Shaping a nanobody against the helix and strand surface of a histidine kinase domain

The site posed the problem of covering an uneven hydrophobic surface without stranding the polar groups around it. It lay on a histidine kinase domain-containing protein from the Terrabacteria group, where a helix carrying aromatic, aliphatic and charged side chains ran beside a largely nonpolar strand. A binder had to exclude water from the greasy parts of both elements while accommodating the nearby amides and charges.

Target sequence: MEPTLFRIIQEAMNNARKHARAKNVEVAVAFQPHAVSAIVRDDGVGFDVAAAEGRLDSGRHLGMISMRERAELEKGRLEIRSQIGKGTEVRVSFEH

Starting nanobody (VHH) sequence: EVQLVESGGGLVQAGGSLRLSCVASGITLSKLLNAWYRQPPGNERDWVATIIQGYGLYADSVKGRFTVSRDNAKNTLYLQMNSLEPEDTATYYCWDWKNDIWGQGTLVTVSS

In silico complex, binder last:
């Protein structure tokens, strides 16, 4: 679980630096009795999530697939919210 | 100029302990994300541990034996390594996410 959480956080933070040209990145991690969760939020350029899932952007598409697969293998939940001009937010949680 | 300098490596017998230090100069270490990686001889660089807002995350092979911490006043990241095994032999690198920079590494050799 912890290696998976880190890899998702790392990918999201790398996307913020490499693709979004974000000036600010925020990371929050919450440990609770039955769950662990993280949010990675940036103020970068954003992107159209539906278009990226349509395999139009090989770099972003592959990164999103990797994060979703990593989360699913550990029965986690992954949410990606992004809008062009509005930055990107990645949320992931694992229950235990 | 910005750099990360690792120290504290050396030769240690199996079962022993070492504490690695990573001192940043020219920048303040991020309070968000810093990490330790290691490169065993002849192998690729592997993730070891990450500190996020004071919480540590660990690779399965080191969990329970290694502890990552940060002293913001000293601008220093630490890795406490206990119960060392020969498989822990590697060059250890620290990494700062904010500036995407690596240190030059410190060699740890664990003998049987």
């Amino acid at each position: 679980m912890e290696p998976t959480l880190f890899r998702i956080i790392q990918e999201a933070m790398n996307n913020a630096r490499k693709h979004a040209r974000a000036k600010n990145v925020e990371v929050a991690v919450a440990f609770q009795p039955h769950a662990v969760s993280a949010i990675v939020r940036d103020d970068g350029v954003g992107f159209d999530v539906a278009a990226a899932e349509g395999r139009l952007d090989s770099g972003r598409h592959l990164g999103m697939i990797s994060m979703r697969e990593r989360a699913e293998l550990e029965k986690g939940r992954l949410e990606i919210r992004s809008q062009i001009g509005k930055g990107t937010e990645v949320r992931v949680s694992f229950e235990h | 100029e910005v750099q990360l300098v690792e120290s504290g490596g050396g030769l240690v017998q199996a079962g022993g302990s070492l504490r690695l230090s990573c001192v940043a100069s020219g920048i303040t270490l991020s309070k968000l994300l810093n990490a330790w990686y290691r490169q065993p001889p002849g192998n690729e660089r592997d993730w070891v541990a990450t500190i996020i807002q004071g919480y540590g995350l660990y690779a399965d092979s080191v969990k329970g034996r290694f502890t990552v911490s940060r002293d913001n006043a000293k601008n220093t990241l630490y890795l406490q390594m206990n119960s060392l095994e020969p498989e822990d032999t590697a060059t250890y690198y620290c990494w700062d996410w904010k500036n995407d920079i690596w240190g030059q590494g410190t060699l740890v050799t664990v003998s049987s």

Residues were numbered sequentially along each chain, without an antibody numbering scheme. All structures and outcomes described here were computed, and none was confirmed by experiment.

In the starting model, the nanobody's L33, W47, T50 and L57 gathered around F6 on the target helix. Its CDR2 reached the target strand, with I52 and Q53 at V29 and Y55 at F31, while W97 of CDR3 lay against the target's M13 and V25. Polar links joined the binder's Y58 and K63 to target E2, Y37 to target Q10, and D100 to target R17. Each mutant was made from the best design available at that point, called the parent, and was compared with it.

1. L57M was predicted to weaken binding greatly. In the parent, this CDR2 leucine rested against E2, L5 and F6 near the start of the target helix, whereas the mutant could not be placed on the target with confidence. Methionine is similarly hydrophobic but unbranched and more flexible, so the site may have depended on the particular shape of leucine. The change was discarded.

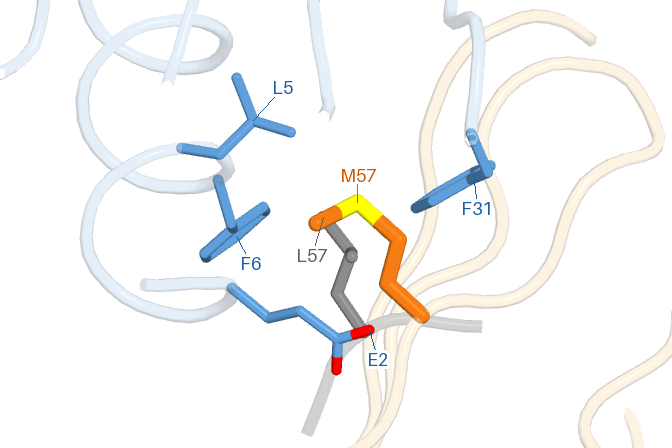
L57M beside target E2, L5, F6 and F31, with the old side chain in gray, the new one in orange and the target's residues in blue. These views use one predicted model apiece and draw its polar contacts as dashes; the description keeps to bonds found in a majority of the models.

2. With L33I, the modelled interface deteriorated. The CDR1 leucine had touched both F6 and M13 of the target, and no reliable binding geometry emerged for its isomer. Isoleucine branches closer to the backbone, which perhaps made it less able to fit between these helix side chains. Leucine was retained.

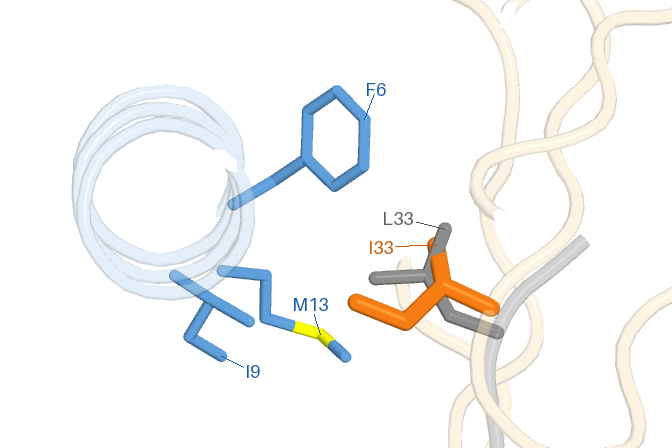
L33I with target F6, I9 and M13.

3. Y58F left the ranking essentially unchanged. This CDR2 residue hydrogen-bonded to target E2 through its backbone, and phenylalanine did the same, which suggested that the tyrosine hydroxyl contributed little. A new contact between the binder's L32 and target M13 brought no evident benefit, and the parent stood.

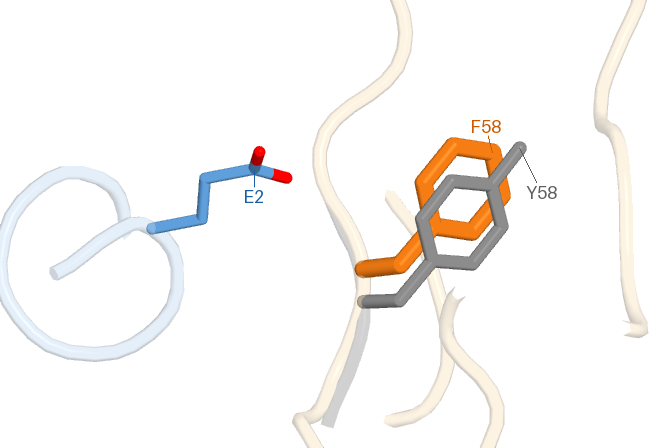
Y58F with target E2.

4. K98Y produced neither a clear predicted gain nor a loss. The CDR3 lysine had only grazed target R17, whereas the tyrosine formed a backbone hydrogen bond to it. At the same time, the binder's D100 lost its packing and salt bridge with R17, and its Y37 lost the hydrogen bond to target Q10. These gains and losses may have offset one another. The change was not kept.

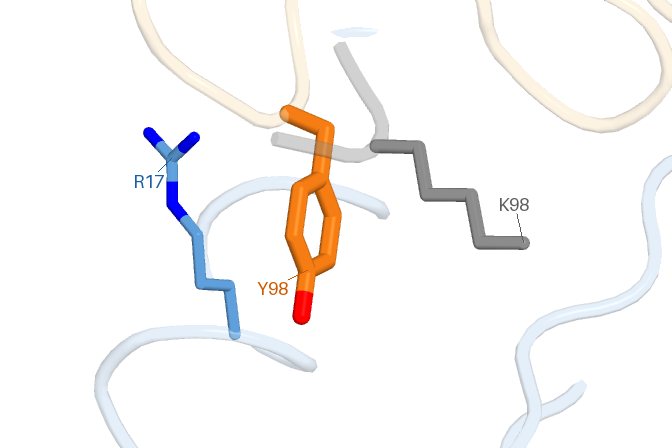
K98Y with target R17.

5. Y55V gave a large predicted gain. The CDR2 tyrosine had lain against F31 of the target strand, while the smaller valine engaged both V29 and F31. A compact, branched aliphatic group probably nestled between these nonpolar side chains better than a long phenolic ring could. Although the binder's D100 no longer packed against target R17, this mutant became the parent.

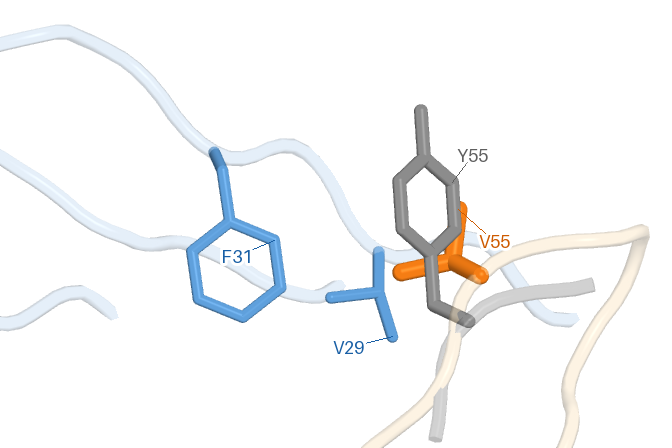
Y55V with target V29 and F31.

6. The modelled interaction grew stronger with T50S. Serine preserved the contact that this CDR2 position made with target F6, while elsewhere the binder's Q53 came to rest on target V27 and D100 recovered its packing on R17. Removing a methyl group beside the phenyl ring may have relieved crowding and let the nanobody settle more closely. T50S was carried forward alongside Y55V.

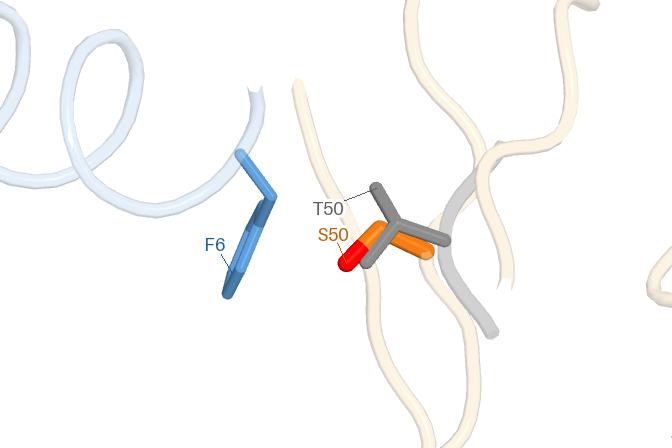
T50S with target F6.

7. L57G ranked far worse than the parent. The leucine had by then been contacting target E2, L5, F6 and F31, spanning helix and strand, whereas glycine merely brushed E2 and F6. The surrounding interface rearranged: the binder's L33 and S50 picked up target Q10 and I52 reached F6, but L32 left V27, L33 left F6, and Y37 lost its hydrogen bond to Q10. The new contacts apparently could not compensate for an emptied hydrophobic space and a looser backbone. Taken with the methionine mutant, this pointed to a need for both the bulk and the shape of leucine, which stayed.

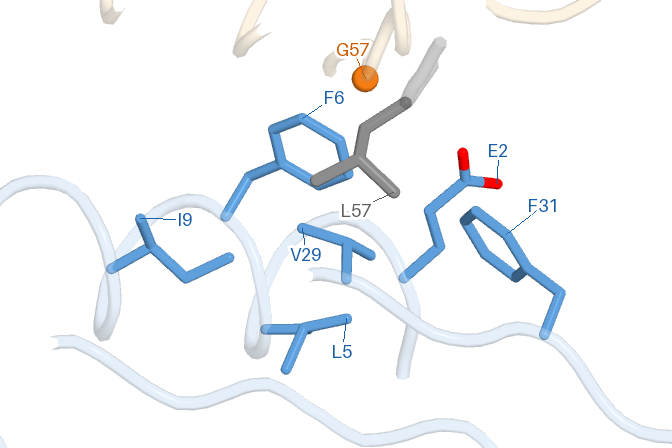
L57G with target E2, L5, F6, I9, V29 and F31.

8. I52V made no appreciable difference to the modelled interface. The CDR2 isoleucine had contacted I9 on the target helix and V27 and V29 on the strand, and valine kept only the strand contacts. The extra carbon therefore seemed dispensable as long as a branched nonpolar group covered the strand. The parent was left as it was.

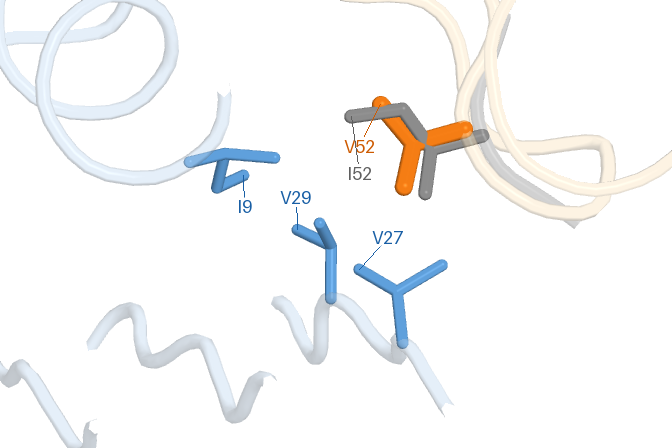
I52V with target I9, V27 and V29.

9. W97Y resulted in a predicted loss. Like the CDR3 tryptophan, tyrosine packed against target M13 and R17, hydrogen-bonded to the M13 backbone and used its own backbone to bond to R17. It lacked, however, the contact with target V25 and the hydrogen bond to N14. The broader indole was probably better able to reach from the helix across to the strand, and tryptophan was retained.

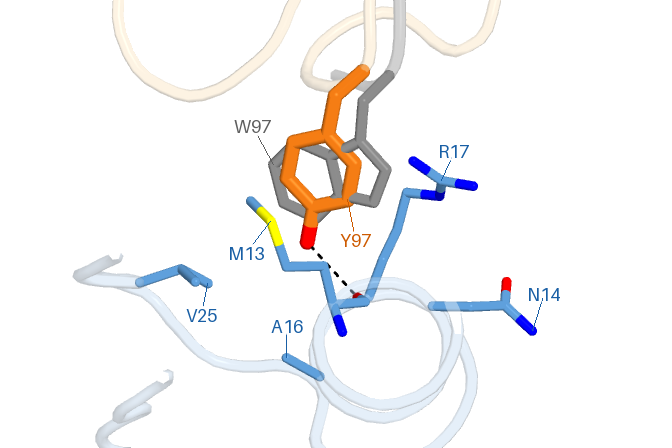
W97Y with target M13, N14, A16, R17 and V25.

10. Under L32F+I52W+V55N, the modelled interface deteriorated sharply. In the parent, L32 of CDR1 covered target M13, V25 and V27, I52 covered I9, V27 and V29, and V55 covered V29 and F31. The mutant yielded no trustworthy arrangement of the two proteins. Larger rings could have crowded the strand, and the asparagine amide would have faced a nonpolar patch, but the effects of the individual changes could not be separated. None was adopted.

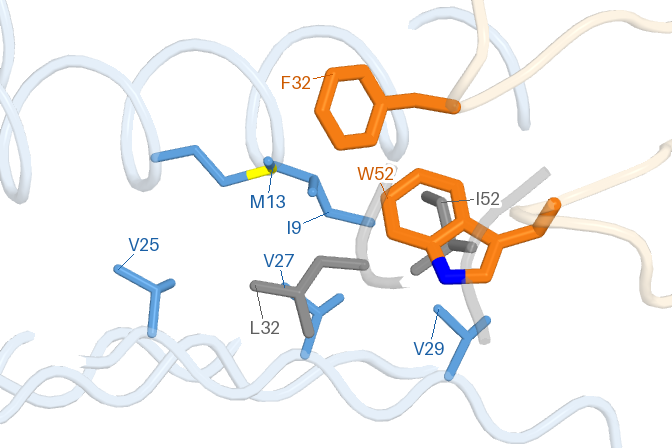
I52W and L32F with target I9, M13, V25, V27 and V29.

11. V55I ranked about level with the parent. Isoleucine lay against target V29 and F31 just as valine had, so the added carbon found no new partner. This agreed with the idea that the position suited a branched aliphatic side chain and allowed some latitude in its size. Valine remained.

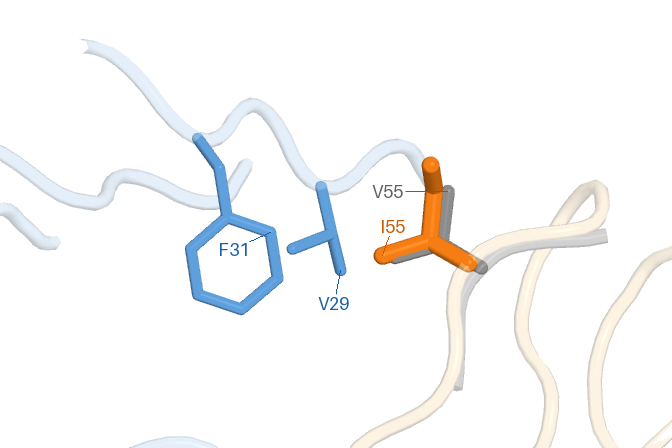
V55I with target V29 and F31.

12. I52V+Q53N+G56T, all in CDR2, was predicted to strengthen binding. V52 kept the contacts of isoleucine with target I9, V27 and V29 and added F6. N53 still packed on target V27, as glutamine had, and also hydrogen-bonded to its backbone, while T56, like glycine, only skimmed target E2 and F31. Elsewhere the binder's D60 gained target P3, L57 lost L5, and W97 lost its hydrogen bond to N14. Because I52V alone had been neutral, the gain presumably required one of the other changes or their combination. The shorter amide meeting the strand backbone was a plausible contributor, although it was never tested alone. All three changes passed into the new parent.

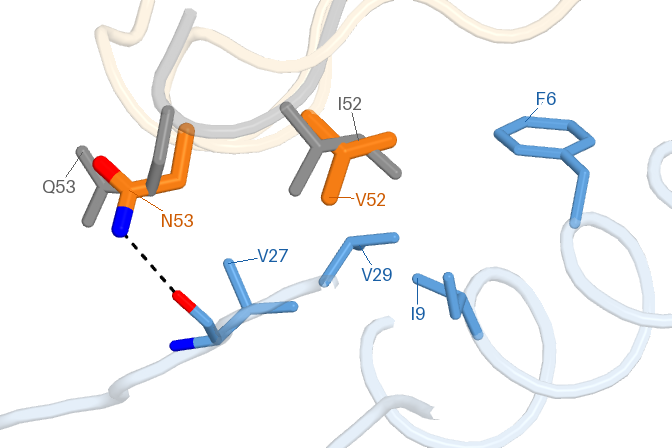
I52V and Q53N with target F6, I9, V27 and V29.

13. D100R caused a severe predicted loss. The CDR3 aspartate had packed against target R17 and formed a salt bridge with it, and after the charge reversal no confident complex was obtained. Arginine would have brought a bulky positive group up to R17 and the neighbouring K18 of the target. Since the K98Y mutant had lost the same salt bridge without a net penalty, repulsion or crowding may have mattered more than the missing ion pair. Aspartate was kept.

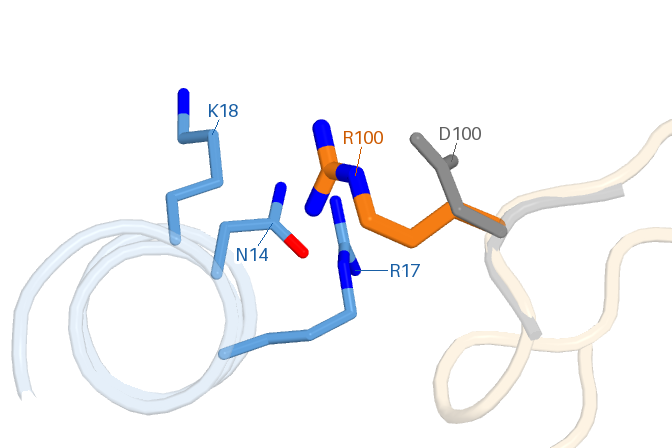
D100R laid onto the parent's pose, with target N14, R17 and K18.

14. The modelled interaction became much weaker with S50T+L57F+W97F. In the parent, S50 touched target F6, L57 touched E2, F6 and F31, and W97 held M13, R17 and V25; the mutant's position on the target was left uncertain. The changes restored a methyl group whose removal had been favorable, put a ring in place of a sensitive leucine, and removed the hydrogen-bond donor of the indole. Any of these could have contributed, and the whole set was dropped.

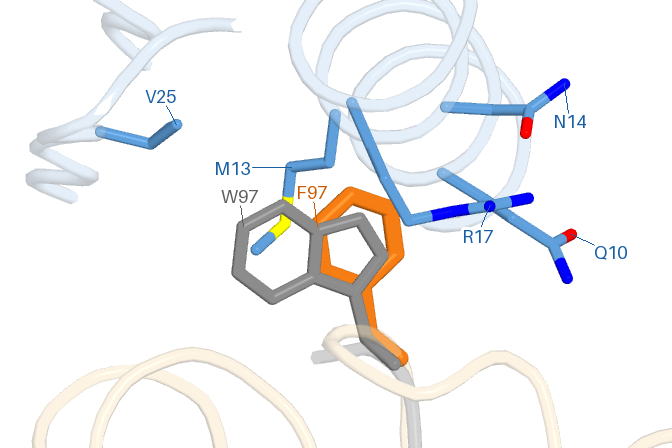
W97F with target Q10, M13, N14, R17 and V25.

15. S50I ranked far below the parent. Serine had fitted against target F6, but isoleucine gave no dependable model of the complex, even though a hydrophobic group might seem a natural partner for a phenyl ring. The order of preference, serine over threonine and over isoleucine, suggested that space was limited here, although loss of the hydroxyl may also have counted. Serine stayed in place.

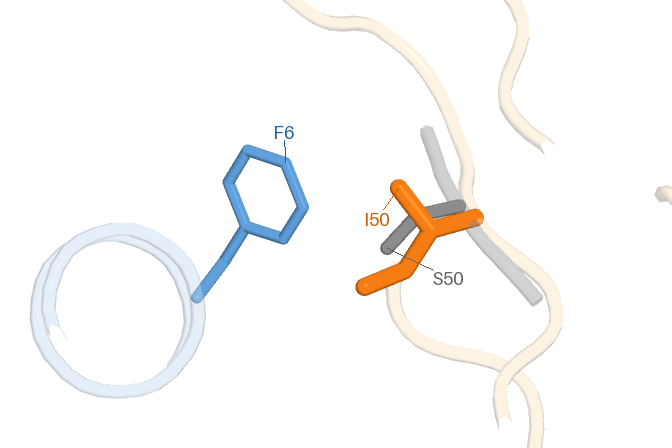
S50I with target F6.

16. A35W was predicted to weaken binding substantially. The CDR1 alanine had scarcely reached target F6, and tryptophan did pack against it, but the binder's L32 lost its contacts with target M13, V25 and V27. The indole probably acted as a wedge, gaining a local contact while lifting another part of CDR1 off the target. The change was rejected.

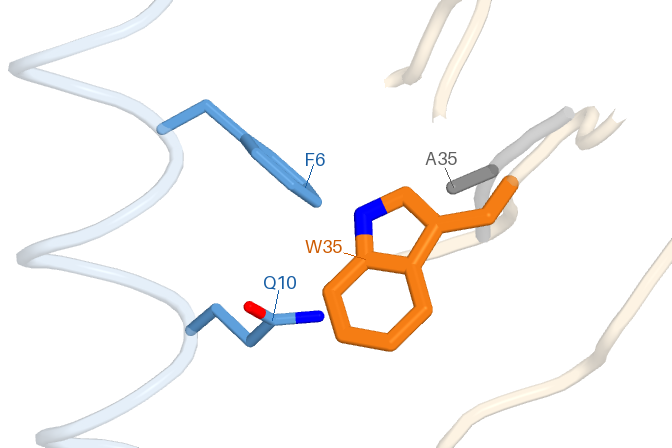
A35W with target F6 and Q10.

The best design overall was mutant 12, which carried T50S+I52V+Q53N+Y55V+G56T relative to the starting nanobody. It ranked far better than the start, and its interface was predicted with confidence.

Final sequence: EVQLVESGGGLVQAGGSLRLSCVASGITLSKLLNAWYRQPPGNERDWVASIVNGVTLYADSVKGRFTVSRDNAKNTLYLQMNSLEPEDTATYYCWDWKNDIWGQGTLVTVSS

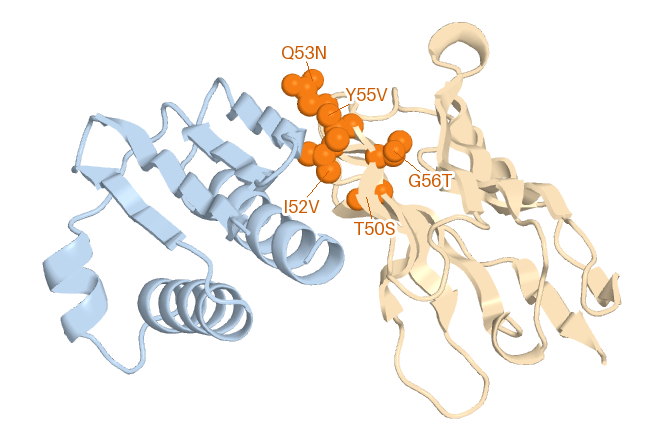
The final complex, with the target in pale blue, the binder in pale orange and the side chains that differ from the start as orange spheres.

Overall, the predictions favored close hydrophobic coverage of F6, I9 and M13 on the target helix and V25, V27, V29 and F31 on the strand. Around target F6, they preferred leucine at binder positions 33 and 57 and small residues at 35 and 50, next to the framework's W47. Along the strand, they favored valine or isoleucine at binder positions 52 and 55, with L32 and the broad ring of W97 bridging to target M13. The preferred model also had polar partners at the margins: binder N53 for the backbone of target V27, Y37 for Q10, K63 and the backbone of residue 58 for E2, and D100 for R17. The predictions argued against added bulk at binder positions 35 and 50, reshaping either leucine beside target F6, tyrosine at 55 or 97, and a positive charge at 100.